# A minibinder for the nascent polypeptide-associated complex protein

Target, from Thermoproteaceae: MFSLNPRELERYLKRMGIKMEEVDAAYVEIGLRNGDVLRIEGPAVALLKLPNKVLVYQVQAQEGSVKTQKRQVQQQAAGGYTPTDEDINLVVEQTGATREEAEQALREAKGDLVQAVMSLMQRKKG

Starting minibinder, 92 residues: GVLMEDTVRTKSGVTVTAILTERGGEVELDFEVKNDGPEPVTTVEIVKLHIEVIDKMLERLSKMDQDDPIVKEMIRVLNFWRILENFFLQLQ

Predicted complex (target, then binder):
Amino acid sequence: MFSLNPRELERYLKRMGIKMEEVDAAYVEIGLRNGDVLRIEGPAVALLKLPNKVLVYQVQAQEGSVKTQKRQVQQQAAGGYTPTDEDINLVVEQTGATREEAEQALREAKGDLVQAVMSLMQRKKG
Amino acid sequence: GVLMEDTVRTKSGVTVTAILTERGGEVELDFEVKNDGPEPVTTVEIVKLHIEVIDKMLERLSKMDQDDPIVKEMIRVLNFWRILENFFLQLQ
Repeated sequence: MFSLNPRELERYLKRMGIKMEEVDAAYVEIGLRNGDVLRIEGPAVALLKLPNKVLVYQVQAQEGSVKTQKRQVQQQAAGGYTPTDEDINLVVEQTGATREEAEQALREAKGDLVQAVMSLMQRKKG
Repeated sequence: GVLMEDTVRTKSGVTVTAILTERGGEVELDFEVKNDGPEPVTTVEIVKLHIEVIDKMLERLSKMDQDDPIVKEMIRVLNFWRILENFFLQLQ
């Protein structure tokens, strides 16, 4: 029966080929496959070096120190409509206007494809 | 000298005491285990009790001055050994 003090436990693991190092970490971030990030503030971190060059990072933290940072979705500029190539091409196809004319019509119609097309067709008939 | 001591005792008669001492400018953690009960205690049970008493000590330390260097060092040592003992349980 071996003693279970911290030195004996460390020696036991070392005999199994496991080396333990303390990691002075301010935080840990885990990038999830869905693009979210787990952020852990003020963790206790240890590195365990196992046989066969396997590394295990053990992270210990209070439940309240873990936050999920949602994937940053790049948002369009606030309050703005910018004509897309798809919208421009649709207006060109429907009206025969130039790309510059279609772009301007879409800006004036604030992205309303029907209004942009109608305004261009009205210009051509008038 | 002794910095902090705490104890957990099971209904089955097992007592685990954790002792933080300062030796040579460093903080050290030691355990004492006594089994006054009729049944033997397993290594896994002892390690779980170690973690319980570590958590008890960490709770007490959380209420002390977090800027005190000795408080910081006691917390660091307890967390380090808590990680090691949990890893031992994972191997079981």

The target site combines a largely hydrophobic stretch near the N-terminus with strands carrying Glu22, Gln58 and Gln60. The binder meets it mainly through its second helix. All structures and binding effects here are computed predictions, with no experimental measurements behind them.

Each trial mutates the binder and compares it with the parent sequence, the best design so far.

## Around target Pro6, Gln58 and Gln60

Q: Should we expect L29Y to boost binding?

A: No, expect a decline. Binder Leu29, on the third strand, only grazes target Pro6. The tyrosine variant cannot be placed reliably, so the cause is unclear.

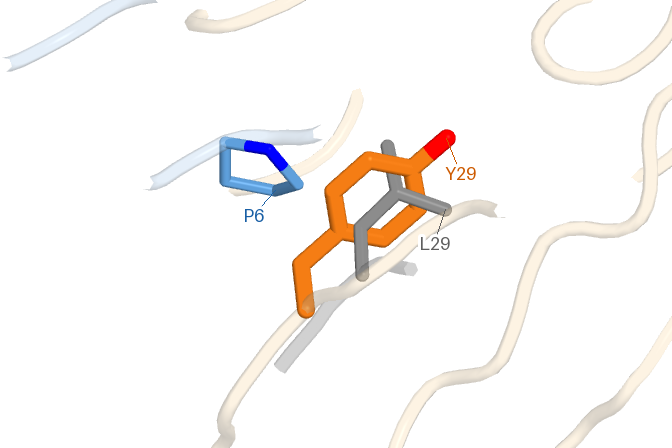
L29Y near target Pro6, with the old side chain gray, the new one orange and the target blue. Throughout, dashed lines are the polar contacts of just the one model drawn; the discussion ignores those that don't recur across predictions.

Q: Up, down or flat: predicted binding after Q90K?

A: Down. Binder Gln90, late in the second helix, hydrogen-bonds to target Gln58. Lysine's placement is uncertain, but it cannot accept a hydrogen bond as an amide can, which may matter.

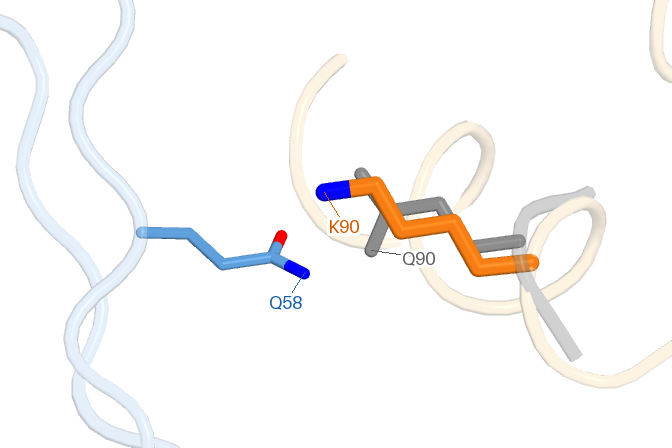
Q90K beside target Gln58.

Q: Is N79K harmful or helpful to the modelled complex?

A: Harmful. Binder Asn79 rests against target Ala44 and hydrogen-bonds to Gln60. A long, charged lysine may fit poorly here, though its contacts are unresolved.

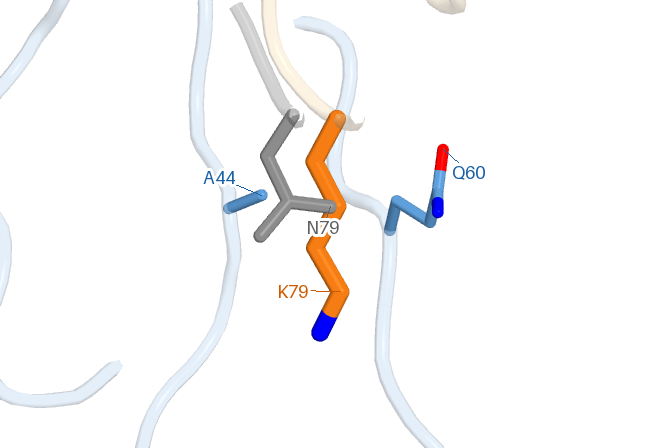
N79K with target Ala44 and Gln60.

Q: Is the predicted effect of R82M on affinity positive, negative or null?

A: Negative. Binder Arg82 lies against target Gln60 and hydrogen-bonds to it. No dependable structure emerges, but methionine lacks arginine's hydrogen-bond donors, a plausible cost.

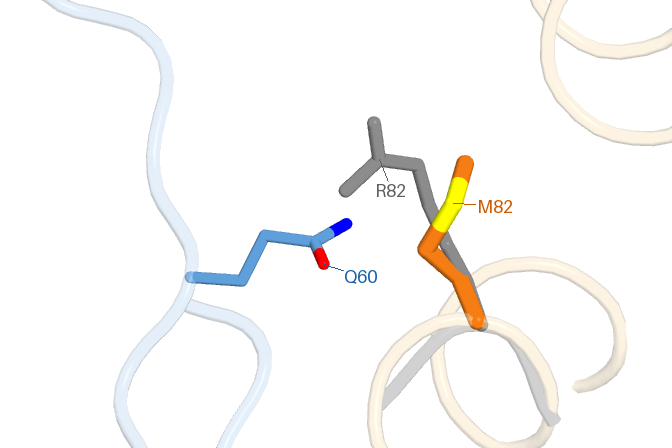
R82M beside target Gln60.

## Along the binder's second helix

Q: What happens to predicted binding with I83T/F88Y?

A: It weakens. Binder Ile83 touches target Met20, Ala44, Val45, Ala46, Gln58 and Gln60, while binder Phe88 meets target Leu9 and Tyr12. Both mutations add hydroxyls to nonpolar positions, but the resulting geometry is uncertain and neither can be blamed alone.

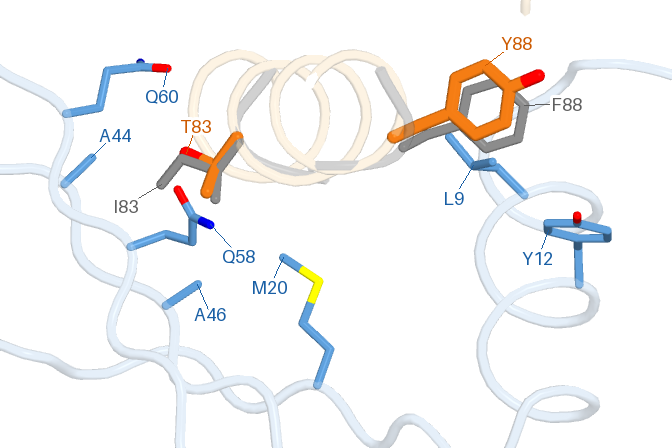
I83T/F88Y overlaid on the parent's pose, with target residues including Leu9, Tyr12, Ala46 and Gln58.

Q: Rate R82N in the model: helps, hurts or neutral?

A: Hurts. Asparagine can hydrogen-bond, but may be too short to reach target Gln60 as binder Arg82 does. Its placement is unsettled; together with methionine, it suggests that both reach and polarity matter.

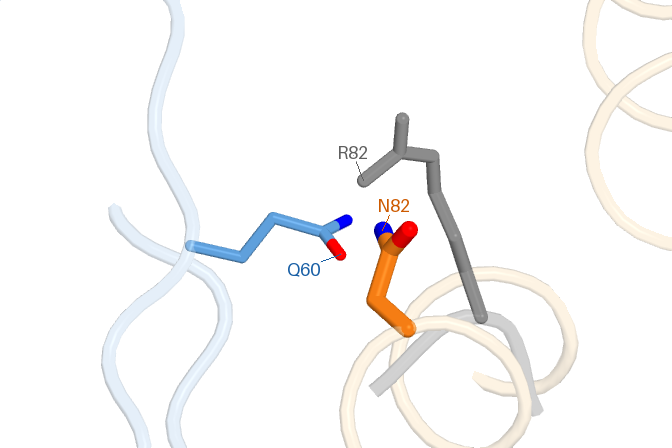
R82N overlaid on the parent's pose beside target Gln60.

Q: Should we expect R82E/F87M to boost binding?

A: No, a decline is likely. The binder reverses the charge facing target Gln60 and loses the ring touching target Ile18, Leu48 and Gln58. Either could contribute, and the new contacts are unknown.

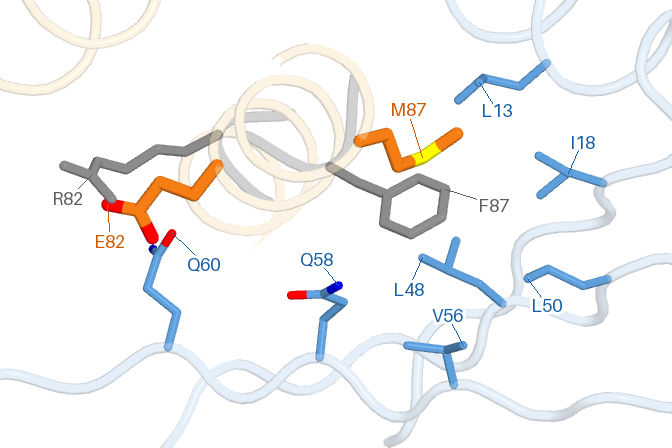
R82E/F87M overlaid on the parent's pose, with target residues including Ile18, Leu48, Gln58 and Gln60.

Q: Up, down or flat: predicted binding after W81Y?

A: Sharply up, and this becomes the parent sequence. Both rings at binder position 81 sit against target Pro6, while binder Leu84 loses contact with target Leu9. These contacts do not explain the gain.

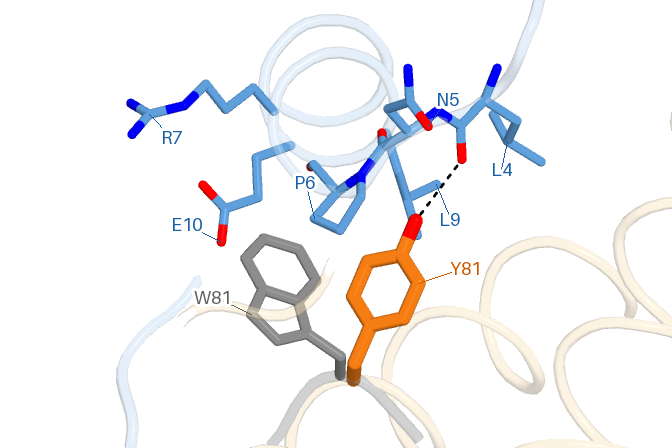
W81Y among target residues including Pro6, Leu9 and Glu10.

Q: Is I83V/F88Y harmful or helpful to the modelled complex?

A: Very harmful. Binder Val83, a carbon smaller than isoleucine, loses target Ala44 and Val45. Binder Tyr88 keeps phenylalanine's contacts with target Leu4, Leu9 and Tyr12. Thinner packing may be responsible, but so may the added hydroxyl.

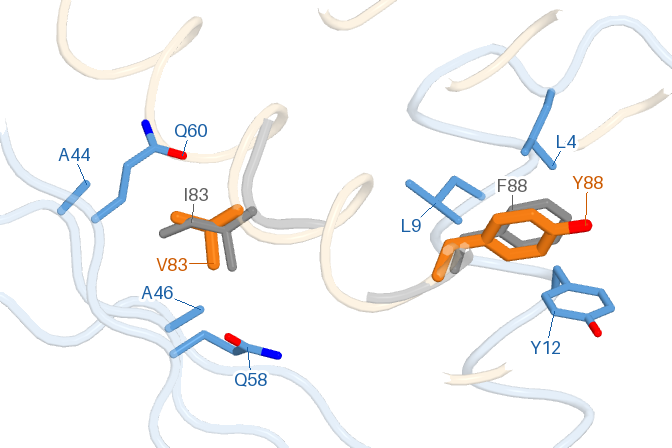
I83V/F88Y with target residues including Leu9, Tyr12, Ala44 and Ala46.

## The target's N-terminal stretch and strand edges

Q: Is the predicted effect of F31N/R82A on affinity positive, negative or null?

A: Strongly negative. Binder Phe31, on the third strand, touches target Pro6, and binder Arg82 hydrogen-bonds to target Gln60. Both side chains are replaced together and no reliable arrangement emerges, so their contributions stay entangled.

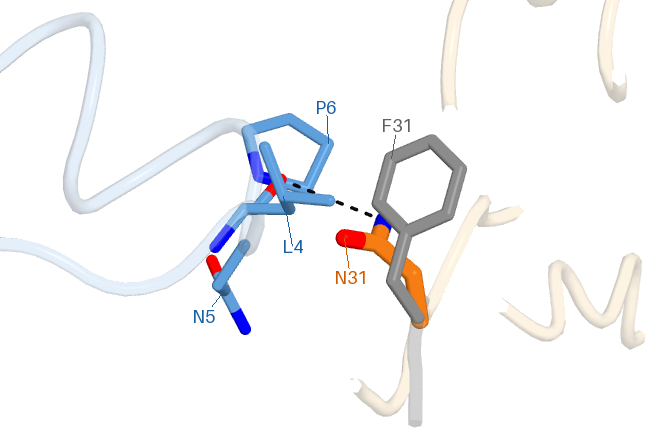
F31N beside target Leu4, Asn5 and Pro6.

Q: What happens to predicted binding with R76V?

A: It gets much weaker. Binder Arg76 lies against target Glu22 and forms a salt bridge with it. Valine's position is uncertain, but it cannot supply that charge pairing, which probably contributes.

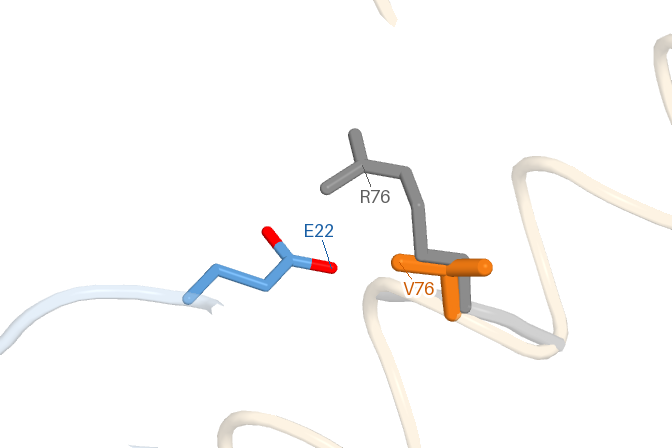
R76V overlaid on the parent's pose beside target Glu22.

Q: Rate Y81W/E85Y in the model: helps, hurts or neutral?

A: Helps greatly, and this becomes the parent sequence. Binder Trp81 keeps target Pro6 and adds Leu9 and Met20. Where binder Glu85 touches only target Leu9, tyrosine also meets target Leu4 and hydrogen-bonds to its backbone. Binder His50 trades packing against that leucine for a hydrogen bond to its backbone, and binder Phe87 gains target Leu13.

With tryptophan restored, only E85Y separates this variant from the start, which it far outranks. Tyrosine probably suits the spot by offering the leucines a ring and the backbone a hydroxyl.

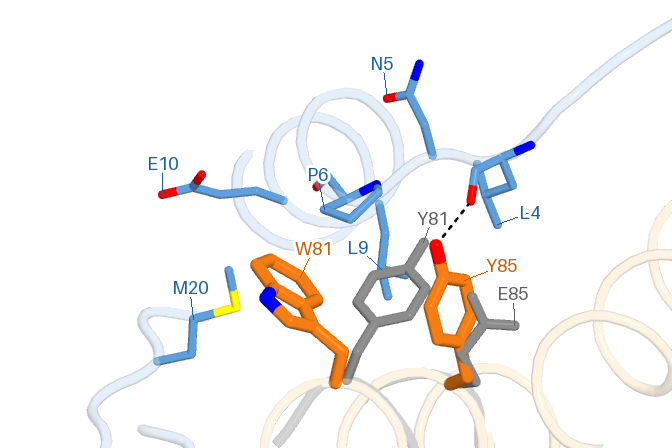
Y81W/E85Y with target residues including Leu4, Pro6, Leu9 and Met20.

Q: Should we expect N79V to boost binding?

A: No, expect a steep decline. Binder Val79 touches target Ala44 and Gln60 but loses asparagine's hydrogen bond, and binder Arg82 and Ile83 shed some packing. Alongside N79K, this suggests a preference for a compact polar side chain.

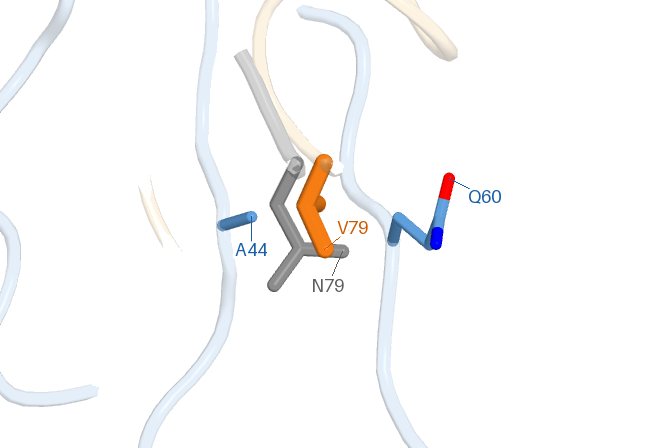
N79V with target Ala44 and Gln60.

Q: Up, down or flat: predicted binding after K34Y?

A: Roughly flat, so the parent sequence stays. Neither lysine nor tyrosine at this third-strand position makes lasting contact with the target.

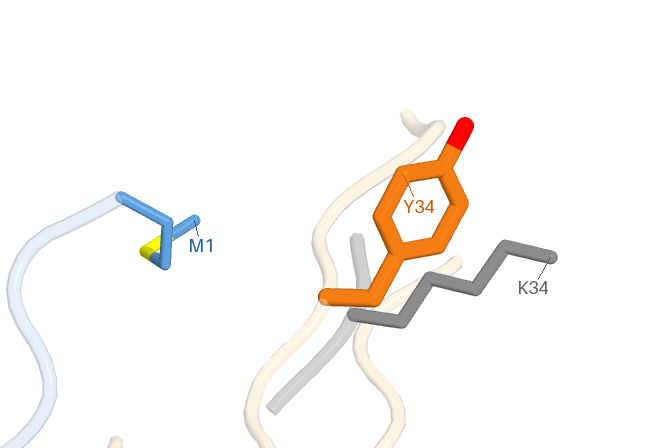
K34Y with target Met1.

## Between the target's helix and strands

Q: Is L84R harmful or helpful to the modelled complex?

A: Very harmful. Binder Leu84 touches target Met20; arginine keeps that, adds target Leu9 and Leu13, and forms a salt bridge with Glu10. Placing a charge among hydrophobic residues may cost more than those contacts repay.

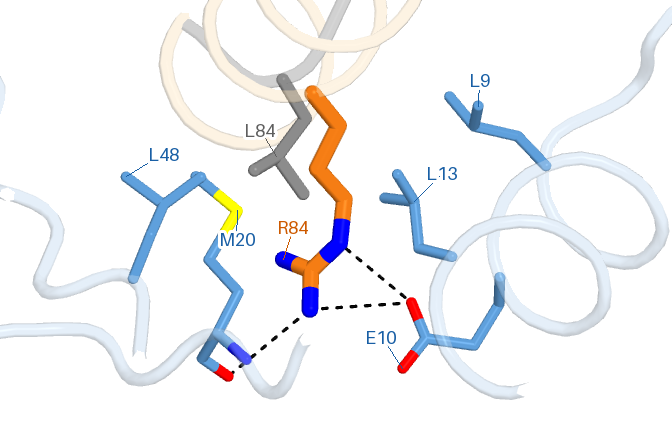
L84R among target Leu9, Glu10, Leu13, Met20 and Leu48.

Q: Is the predicted effect of F80A/F87L on affinity positive, negative or null?

A: Strongly negative. Binder Phe80 rests on target Glu22 and Ala46, whereas alanine merely brushes target Gln60. Binder Leu87 keeps target Leu13 and Ile18 but misses Leu48, and binder Ile83 also loses contacts. Shrinking both rings probably leaves the interface underfilled.

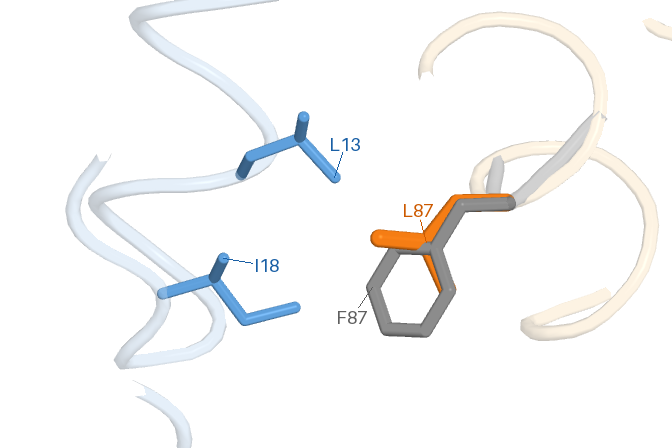
F87L with target Leu13 and Ile18, the parent binder overlaid on the new pose.

Q: What happens to predicted binding with I83F?

A: It weakens. Binder Phe83 keeps target Gln58 but exchanges isoleucine's other partners for target Leu48 and Val56. Binder Arg76 and Phe80 stop packing against target Glu22, suggesting that the bulky ring shifts the helix.

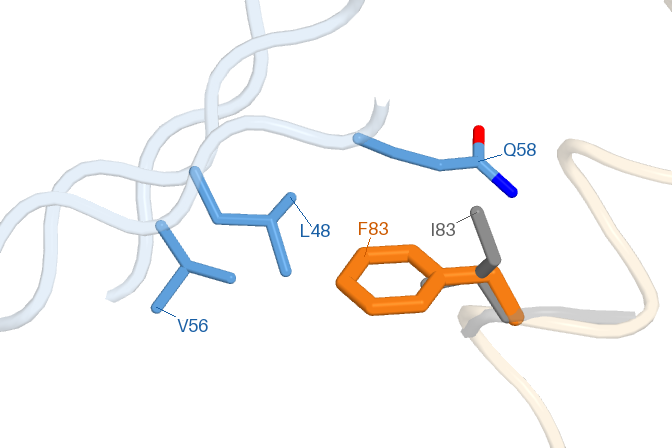
I83F with target Leu48, Val56 and Gln58, the parent binder overlaid on the new pose.

Q: Rate F87Y in the model: helps, hurts or neutral?

A: About neutral, and it is not kept. Binder Tyr87 retains target Leu13 and Leu48 and swaps target Ile18 for Gln58, so the hydroxyl appears tolerated.

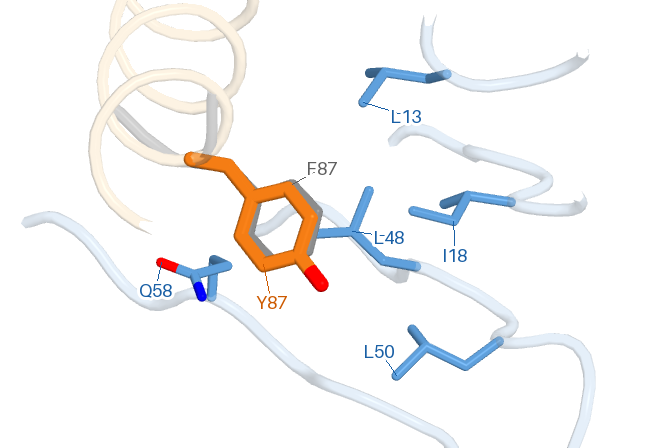
F87Y among target Leu13, Ile18, Leu48, Leu50 and Gln58.

## The whole interface

The best design comes from the Y81W/E85Y trial. Its only net mutation is E85Y, and it is predicted to bind far better than the start.

Final sequence: GVLMEDTVRTKSGVTVTAILTERGGEVELDFEVKNDGPEPVTTVEIVKLHIEVIDKMLERLSKMDQDDPIVKEMIRVLNFWRILYNFFLQLQ

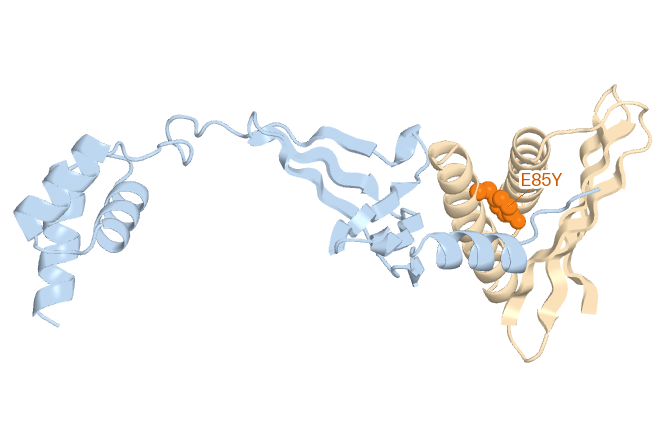
The final complex, with the target pale blue, the binder pale orange and the E85Y side chain as orange spheres.

The predictions favor a helix with a hydrophobic center. Binder Ile83 fits the target's strands, Leu84 meets target Met20, and either phenylalanine or tyrosine at 87 reaches target Leu48. Binder Phe80 and Phe88 add packing, though neither is tested alone. Toward the target's N-terminus, the favored arrangement is an aromatic at binder position 81 over target Pro6, with binder Tyr85 engaging target Leu4.

Around that center, they favor specific polar partners on the binder: Arg76 for target Glu22, Asn79 and Arg82 for target Gln60, and Gln90 for target Gln58. They argue against replacing those partners, putting arginine at 84 or phenylalanine at 83, or shrinking 80 and 87 together.